The surface covered by this nanobody was mostly helical, with nonpolar side chains set among polar and charged ones. It belonged to a DUF4806 domain-containing protein from the melanogaster group of flies. All structures here were computed, and every verdict on binding came from a predicted score for the interface, with nothing measured.

Target sequence: MEKRSERIRQRLRAAQLEENTKQAASNMALVNKVLLGGKAKNVPEDEAFPVSSDKDLVALELKISESEESKKRYIKAVTKLLKRNNLSKTIKSVMAEQLLCAYNISGRNGRKALKSFPQFFSVLIDCIGSLVGQQAAERALSHALGCVKNNANKKKKKTM

Starting nanobody: QVQLQESGGGLVQAGGSLRLSCTYSGQTSSIFAMGWFRQAPGKERETVATIFLAVGVTQYADAVKGRFTISRDNAKDTVYLEMNSLKPEDTAVYYCASALKGTLLSSYSNWGQGTQVTVSS

Backbone model:
Amino acid sequence: MEKRSERIRQRLRAAQLEENTKQAASNMALVNKVLLGGKAKNVPEDEAFPVSSDKDLVALELKISESEESKKRYIKAVTKLLKRNNLSKTIKSVMAEQLLCAYNISGRNGRKALKSFPQFFSVLIDCIGSLVGQQAAERALSHALGCVKNNANKKKKKTM
Amino acid sequence: QVQLQESGGGLVQAGGSLRLSCTYSGQTSSIFAMGWFRQAPGKERETVATIFLAVGVTQYADAVKGRFTISRDNAKDTVYLEMNSLKPEDTAVYYCASALKGTLLSSYSNWGQGTQVTVSS
Repeated sequence: MEKRSERIRQRLRAAQLEENTKQAASNMALVNKVLLGGKAKNVPEDEAFPVSSDKDLVALELKISESEESKKRYIKAVTKLLKRNNLSKTIKSVMAEQLLCAYNISGRNGRKALKSFPQFFSVLIDCIGSLVGQQAAERALSHALGCVKNNANKKKKKTM
Repeated sequence: QVQLQESGGGLVQAGGSLRLSCTYSGQTSSIFAMGWFRQAPGKERETVATIFLAVGVTQYADAVKGRFTISRDNAKDTVYLEMNSLKPEDTAVYYCASALKGTLLSSYSNWGQGTQVTVSS
């Protein structure tokens, strides 16, 4: 009697798990349809830059996330904007200065994290890595962000 | 692994209001976005509202703009959907879901059980 009831309960659990799996796959397809096709406009990659707000940065992350081909197109576009020997200046062609000042890599010291946008961060690292070597890319980015912040502070002193 | 728990559904008359809650737990630092979704009988599930937790950016379906508000309370690890000026066509099962960092957006991988909202005329 109890073994028969337990087999029935196991079959019911297995049926519920299968239904939950089908529902999860259906939900993912629906979310992709709305997120990829609804709010995100098809803006040419070279017109997406510089990004100037958190809203623009979220939109950019979504566009890069659409496919591997989209990510490759953004890598190509960002690489055209960056220069090895002037990264702190040319990074402002990718992200506006006030946005750069609000971020660091890990989100420490009251700033927002670039790593919270993992596809965009990956694009940045890939592009900088092609200029300075992959092992040095994150340090070079961190240094460029620091230079941008220092220059912004100097501008504030001049206008006071 | 992220666990989601929804609450706040019910029966309400047209023009009324409800507030849905979604409490999330587990590896919550891995969450990139939270969303509310709904499915009416015989219809496809649709996005209602999303919030990107790192920066607080929100997005809404056109049908709910101006009536619904998604928000979060970081101290309670909870996302809310405030629903005002409810219409019979808002009747659906409402689901909370999360998308994790480092994945394509096709990877909304954690879903709640759903909560029924019924709006009577």

Numbering runs sequentially along each chain, without an antibody scheme. Target residues are labelled as such, and all others are the binder's. Each round edited the working design, the best one so far.

## Round 1: Q59T/G102T

With Q59T in CDR2 and G102T in CDR3, the modelled interaction got stronger, and both edits were kept. Q59 had only grazed target L35, whereas the shorter, branched threonine packed against it. T102 remained peripheral. The pose shifted, bringing F37, T50 and Y108 against target N27, V31 and M28 respectively, so the gain may have been spread along that helix.

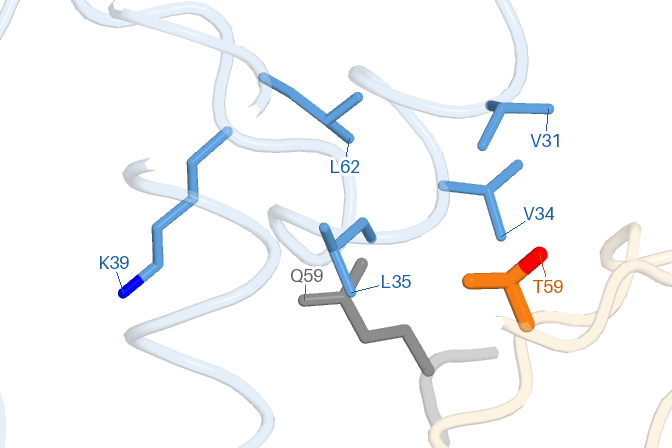
Q59T near target V31, V34 and L35, with the old side chain gray, the new one orange and target residues blue. Here and below, any dashes link polar atoms that lie close in one sampled model; the discussion ignores those that don't recur across predictions.

## Round 2: F52H/V55M/L104S

F52H and V55M in CDR2, with L104S in CDR3, had a strongly negative predicted effect and were dropped. F52 had rested on target V58 and L62, V55 on target D54 and F117, and L104 on target S67. The variant could not be placed reliably. Two nonpolar side chains had become polar and a third longer, and any of these changes could have been responsible.

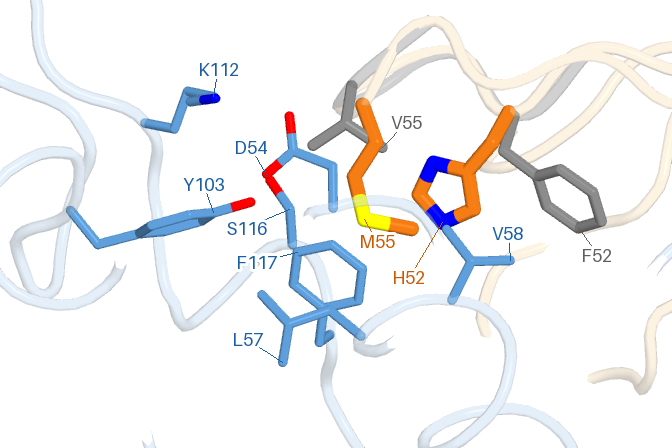
V55M and F52H near target D54, V58 and F117, with the variant laid onto the earlier pose.

## Round 3: L104F/S106L

The CDR3 pair L104F/S106L was superior by the score and entered the working design. L104 had packed only on target S67, while the broader phenylalanine also covered target S65, E68 and Q119. Position 106 went from brushing target M28 to packing on target L30 and L62. The pose shifted, adding a salt bridge from D62 to target K33 but undoing several contacts from round 1. The added nonpolar surface probably outweighed those losses.

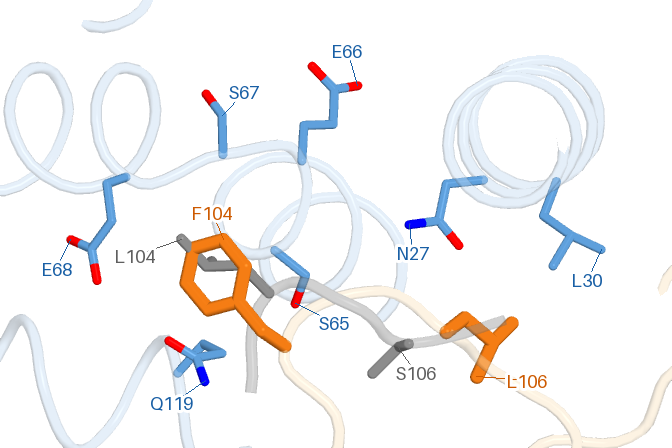
L104F and S106L among target L30, S65, S67, E68 and Q119.

## Round 4: K101L/F104Q

The modelled interaction got weaker with K101L/F104Q in CDR3, and neither edit was retained. Leucine kept the lysine's contact with target P118 but lost target S116. Glutamine merely skimmed target S65, giving up the ring's broad footprint, and the D62 salt bridge broke as the pose moved. Reduced coverage was a plausible cause.

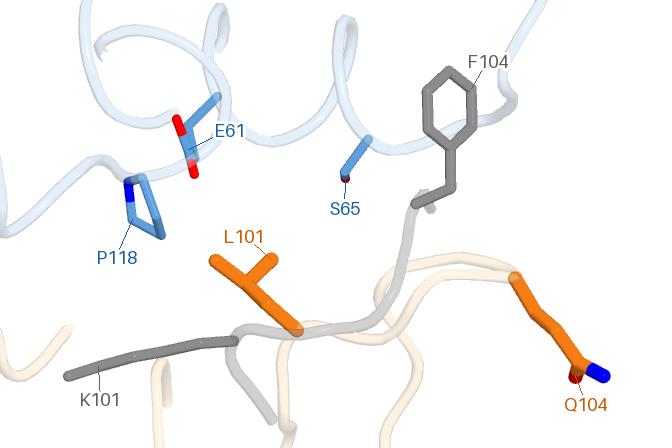
F104Q and K101L near target E61, S65 and P118, with the old binder laid onto the new pose.

## Round 5: V55I

V55I in CDR2 was far inferior by the score, so valine stayed. It had lain against target D54 and F117, and with isoleucine no dependable pose emerged. One extra carbon sufficed, suggesting a site with little spare room, which would also fit the methionine of round 2.

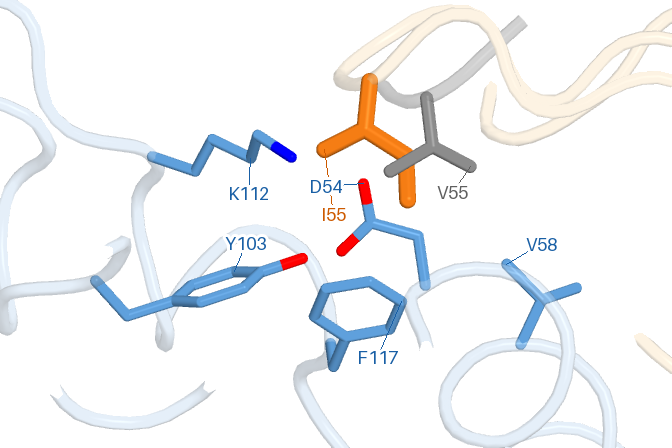
V55I beside target D54, V58 and F117.

## Round 6: T50E

The predicted effect of T50E in CDR2 was negative, and the edit was discarded. Glutamate packed on target L30, which threonine had scarcely reached, but this put a charge beside a nonpolar side chain. The binder shifted and lost the D62 salt bridge, along with contacts from F52 to target L62 and from L105 to target E66. The local gain apparently came at a greater cost elsewhere.

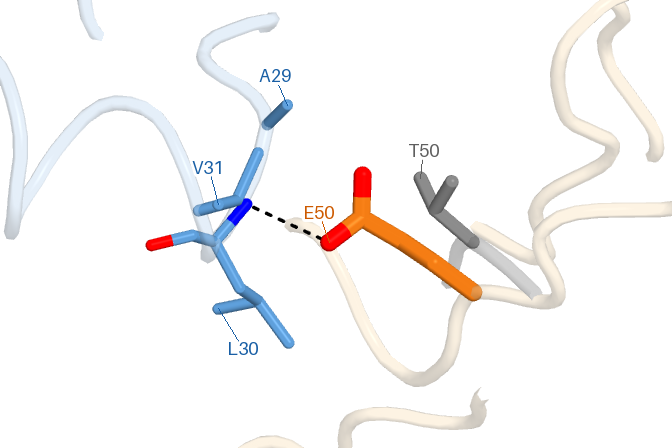
T50E beside target A29, L30 and V31.

## Round 7: F52W/L106I

Combining F52W in CDR2 with L106I in CDR3 made the modelled interaction much weaker, leaving the working design unchanged. Tryptophan added target E61 and F117 to the phenylalanine's partners, but in a different pose. I106 held no consistent contact where leucine had met target L30 and L62. Either the larger ring or the altered branching might have displaced the binder.

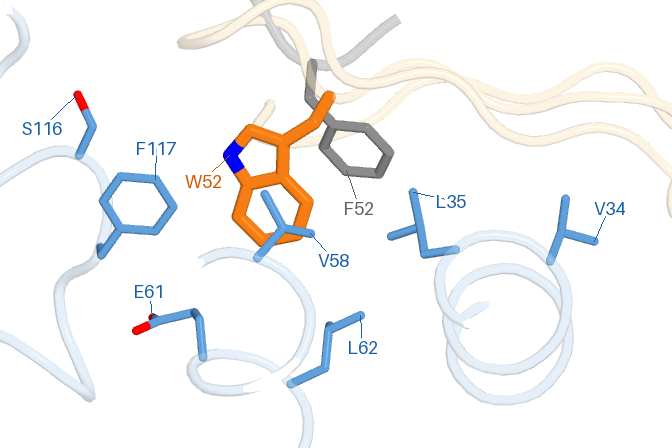
F52W among target V58, E61, L62 and F117.

## Round 8: V57L/F104Y/L106S

V57L in CDR2, together with F104Y/L106S in CDR3, was inferior by the score and was set aside. Position 57 lost target D54, tyrosine kept only target S67 and E68, and serine made just glancing contacts where leucine had packed. The pose shifted too. Packing thinned at all three sites, so no single edit could be blamed.

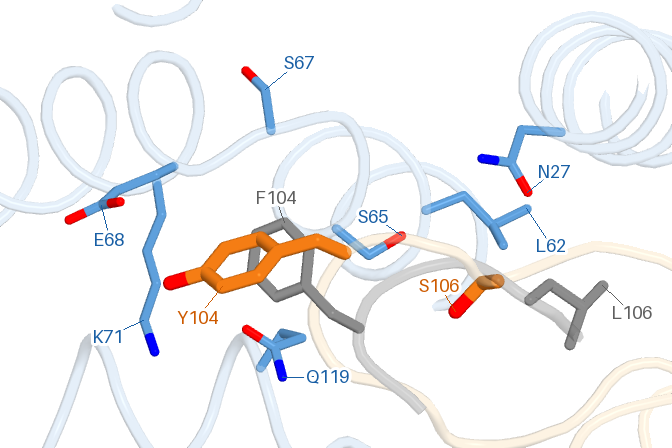
F104Y and L106S near target L62, S65, S67 and E68.

## Round 9: T102G/T103V/Y108F

The predicted effect of T102G/T103V/Y108F in CDR3 was positive, and all three were carried forward, restoring the original glycine. Positions 102 and 103 made only light contacts. Y108 had lacked a stable partner, whereas phenylalanine, without the hydroxyl, packed on target M28. The shifted pose sacrificed the D62 salt bridge but brought F37, R45 and F52 against target N27, Q23 and V31 respectively. Closer packing along this helix may have explained the gain.

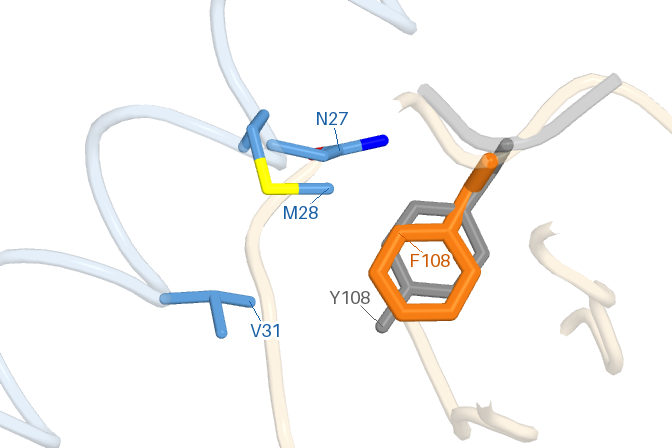
Y108F near target N27, M28 and V31, with the old binder laid onto the new pose.

## Round 10: A99L

A99L in CDR3 made the modelled interaction much stronger and joined the working design. Alanine had made no lasting contact, while leucine reached target M28, probably burying more of that nonpolar side chain. T47 gained a hydrogen bond to the backbone of target N27, and T59 met target L30. Some packing by R45, F52 and L106 was lost.

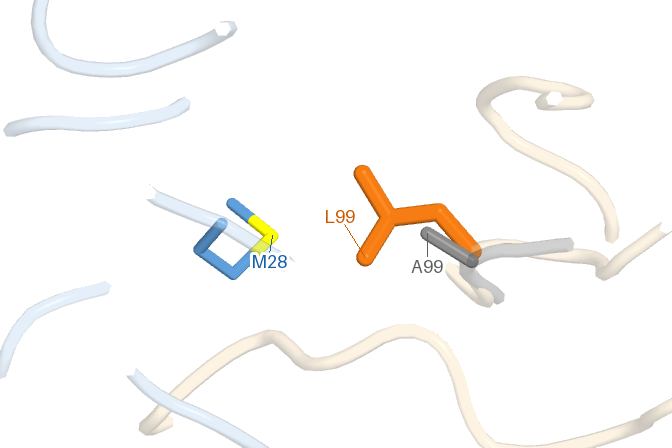
A99L beside target M28.

## Round 11: S107R

S107R in CDR3 left the score essentially level, and serine was retained. Arginine packed on target A24, which serine had only brushed, but formed no salt bridge. The backbone of F108 gained a hydrogen bond to target N27 while T47 lost its own, and the changes may have cancelled.

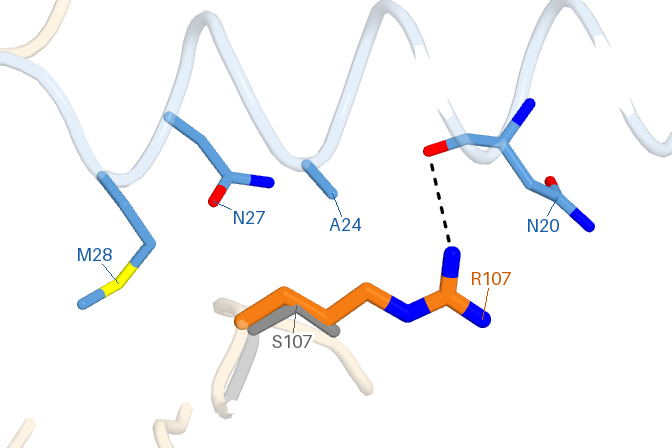
S107R near target N20, A24, N27 and M28.

## Round 12: F104R/L106V

The CDR3 pair F104R/L106V was far inferior by the score and was not adopted. In place of the ring's packing, arginine made a salt bridge to target E68 and hydrogen bonds to target Q119 and the backbone of target I64, S65 and S67. It also brought positive charge close to target K71. Valine, like leucine, packed on target S65. Repulsion, the cost of stripping water from arginine, and lost contacts at T47, T50 and T59 could all have offset the new bonds.

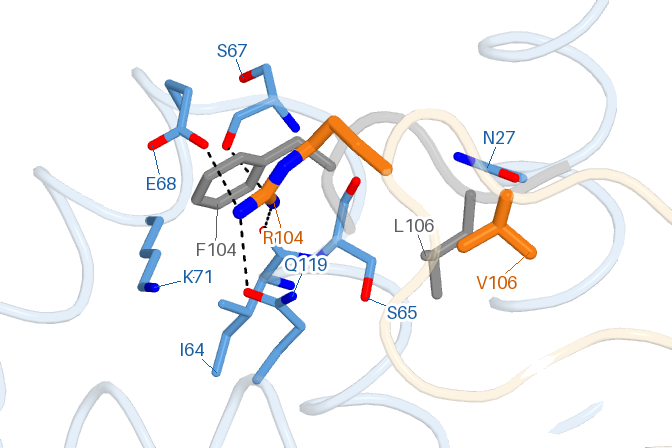
F104R and L106V among target S65, S67, E68, K71 and Q119.

## Round 13: F104L/L106G

With F104L/L106G in CDR3, the modelled interaction got weaker, and the working design stood. Leucine still covered target S65, S67 and E68 but fell short of target K71 and Q119. Glycine gave up the packing on target S65, and F37 and T47 lost their hold on target N27. Smaller residues seemed to leave this surface underfilled.

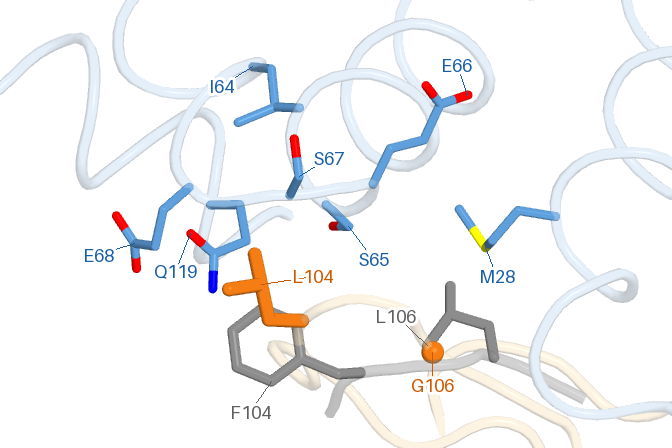
F104L and L106G near target S65, S67, E68 and Q119.

## Round 14: F104E/F108Y

F104E/F108Y in CDR3 had a large negative predicted effect, and both edits were abandoned. Glutamate only skirted the patch that phenylalanine had covered, perhaps repelled by target E66 and E68. Tyrosine left target N27 and M28 and just grazed target A24. This agreed with round 9, although neither round isolated position 108.

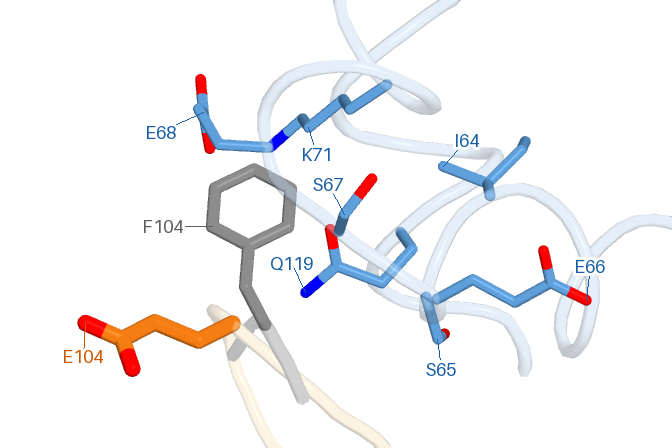
F104E near target S65, E66, S67, E68 and Q119.

## Round 15: L99M

The predicted effect of L99M in CDR3 was neutral, and leucine stayed. Methionine packed on target M28 as leucine had, although F32 lost contact with target V58. The site appeared to accept either nonpolar side chain long enough to reach.

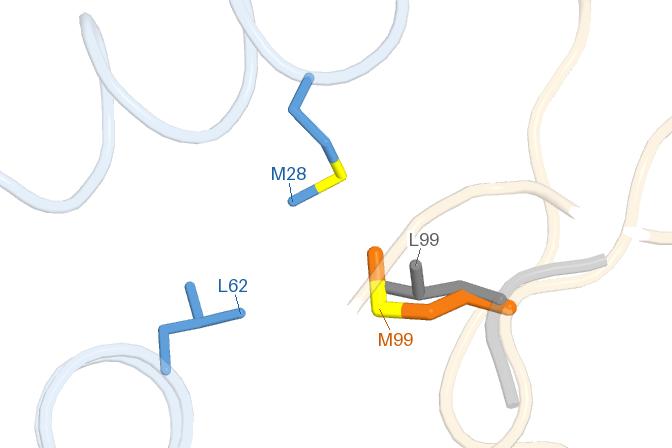
L99M near target M28 and L62.

## Round 16: F104H

F104H in CDR3 was inferior by the score, so phenylalanine remained. Histidine packed on and hydrogen-bonded to target E68 but let go of the rest of the patch. L105 also lost its backbone hydrogen bond with target S65. Made alone, this edit suggested that broad coverage was worth more here than a local polar bond.

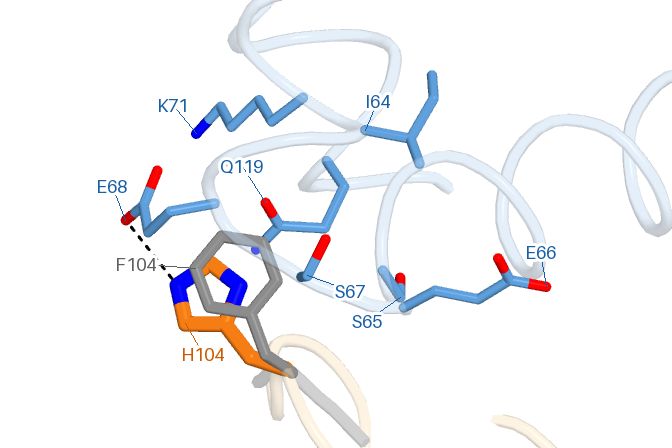
F104H among target S65, S67, E68, K71 and Q119.

## Round 17: F52W

F52W in CDR2, this time alone, made the modelled interaction much weaker and was not kept. Phenylalanine had bridged target V31, L35 and V58. Tryptophan kept only the last and turned toward target E61, L62 and F117. As the pose shifted, F32 in CDR1 lost target V58, E61 and F117, suggesting that the larger ring had crowded it out.

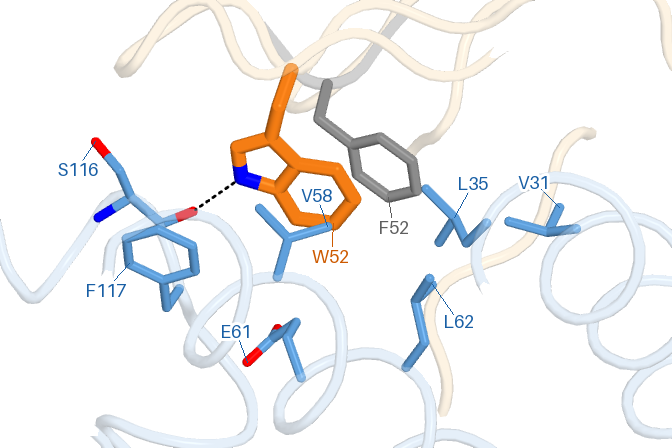
F52W among target V31, L35, V58, E61, L62 and F117.

## The resulting design

The best design was that of round 10, carrying Q59T/A99L/T103V/L104F/S106L/Y108F. It was far superior to the start by the score, and its interface was predicted with confidence.

Final nanobody: QVQLQESGGGLVQAGGSLRLSCTYSGQTSSIFAMGWFRQAPGKERETVATIFLAVGVTTYADAVKGRFTISRDNAKDTVYLEMNSLKPEDTAVYYCASLLKGVFLLSFSNWGQGTQVTVSS

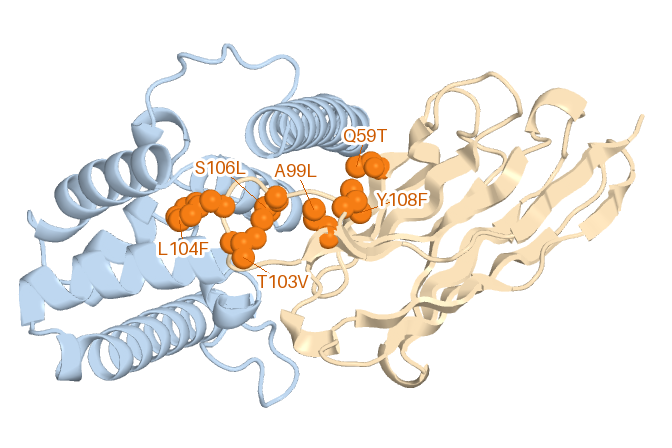
The final complex, with the target pale blue, the binder pale orange and side chains that differ from the start as orange spheres.

The predictions favored closely fitted, largely nonpolar packing in three regions. On the helix from target N27 to L35, they favored leucine or methionine at binder position 99 against target M28, with F108 alongside. T47, T50 and T59 lined that helix, and a charged glutamate at 50 was disfavored.

Around target D54, V58 and F117, the interface rested on F32, F52, V55 and V57. Size appeared critical there, since tryptophan at 52 or isoleucine at 55 was enough to lower the score sharply.

Over target S65, S67, E68, K71 and Q119, the predictions favored the broad, uncharged ring of F104, with L106 nearby. Every variant that replaced either scored lower, though only F104H was tested alone. The changes to avoid were those that traded this coverage for charges or hydrogen bonds, or enlarged a side chain that already fitted.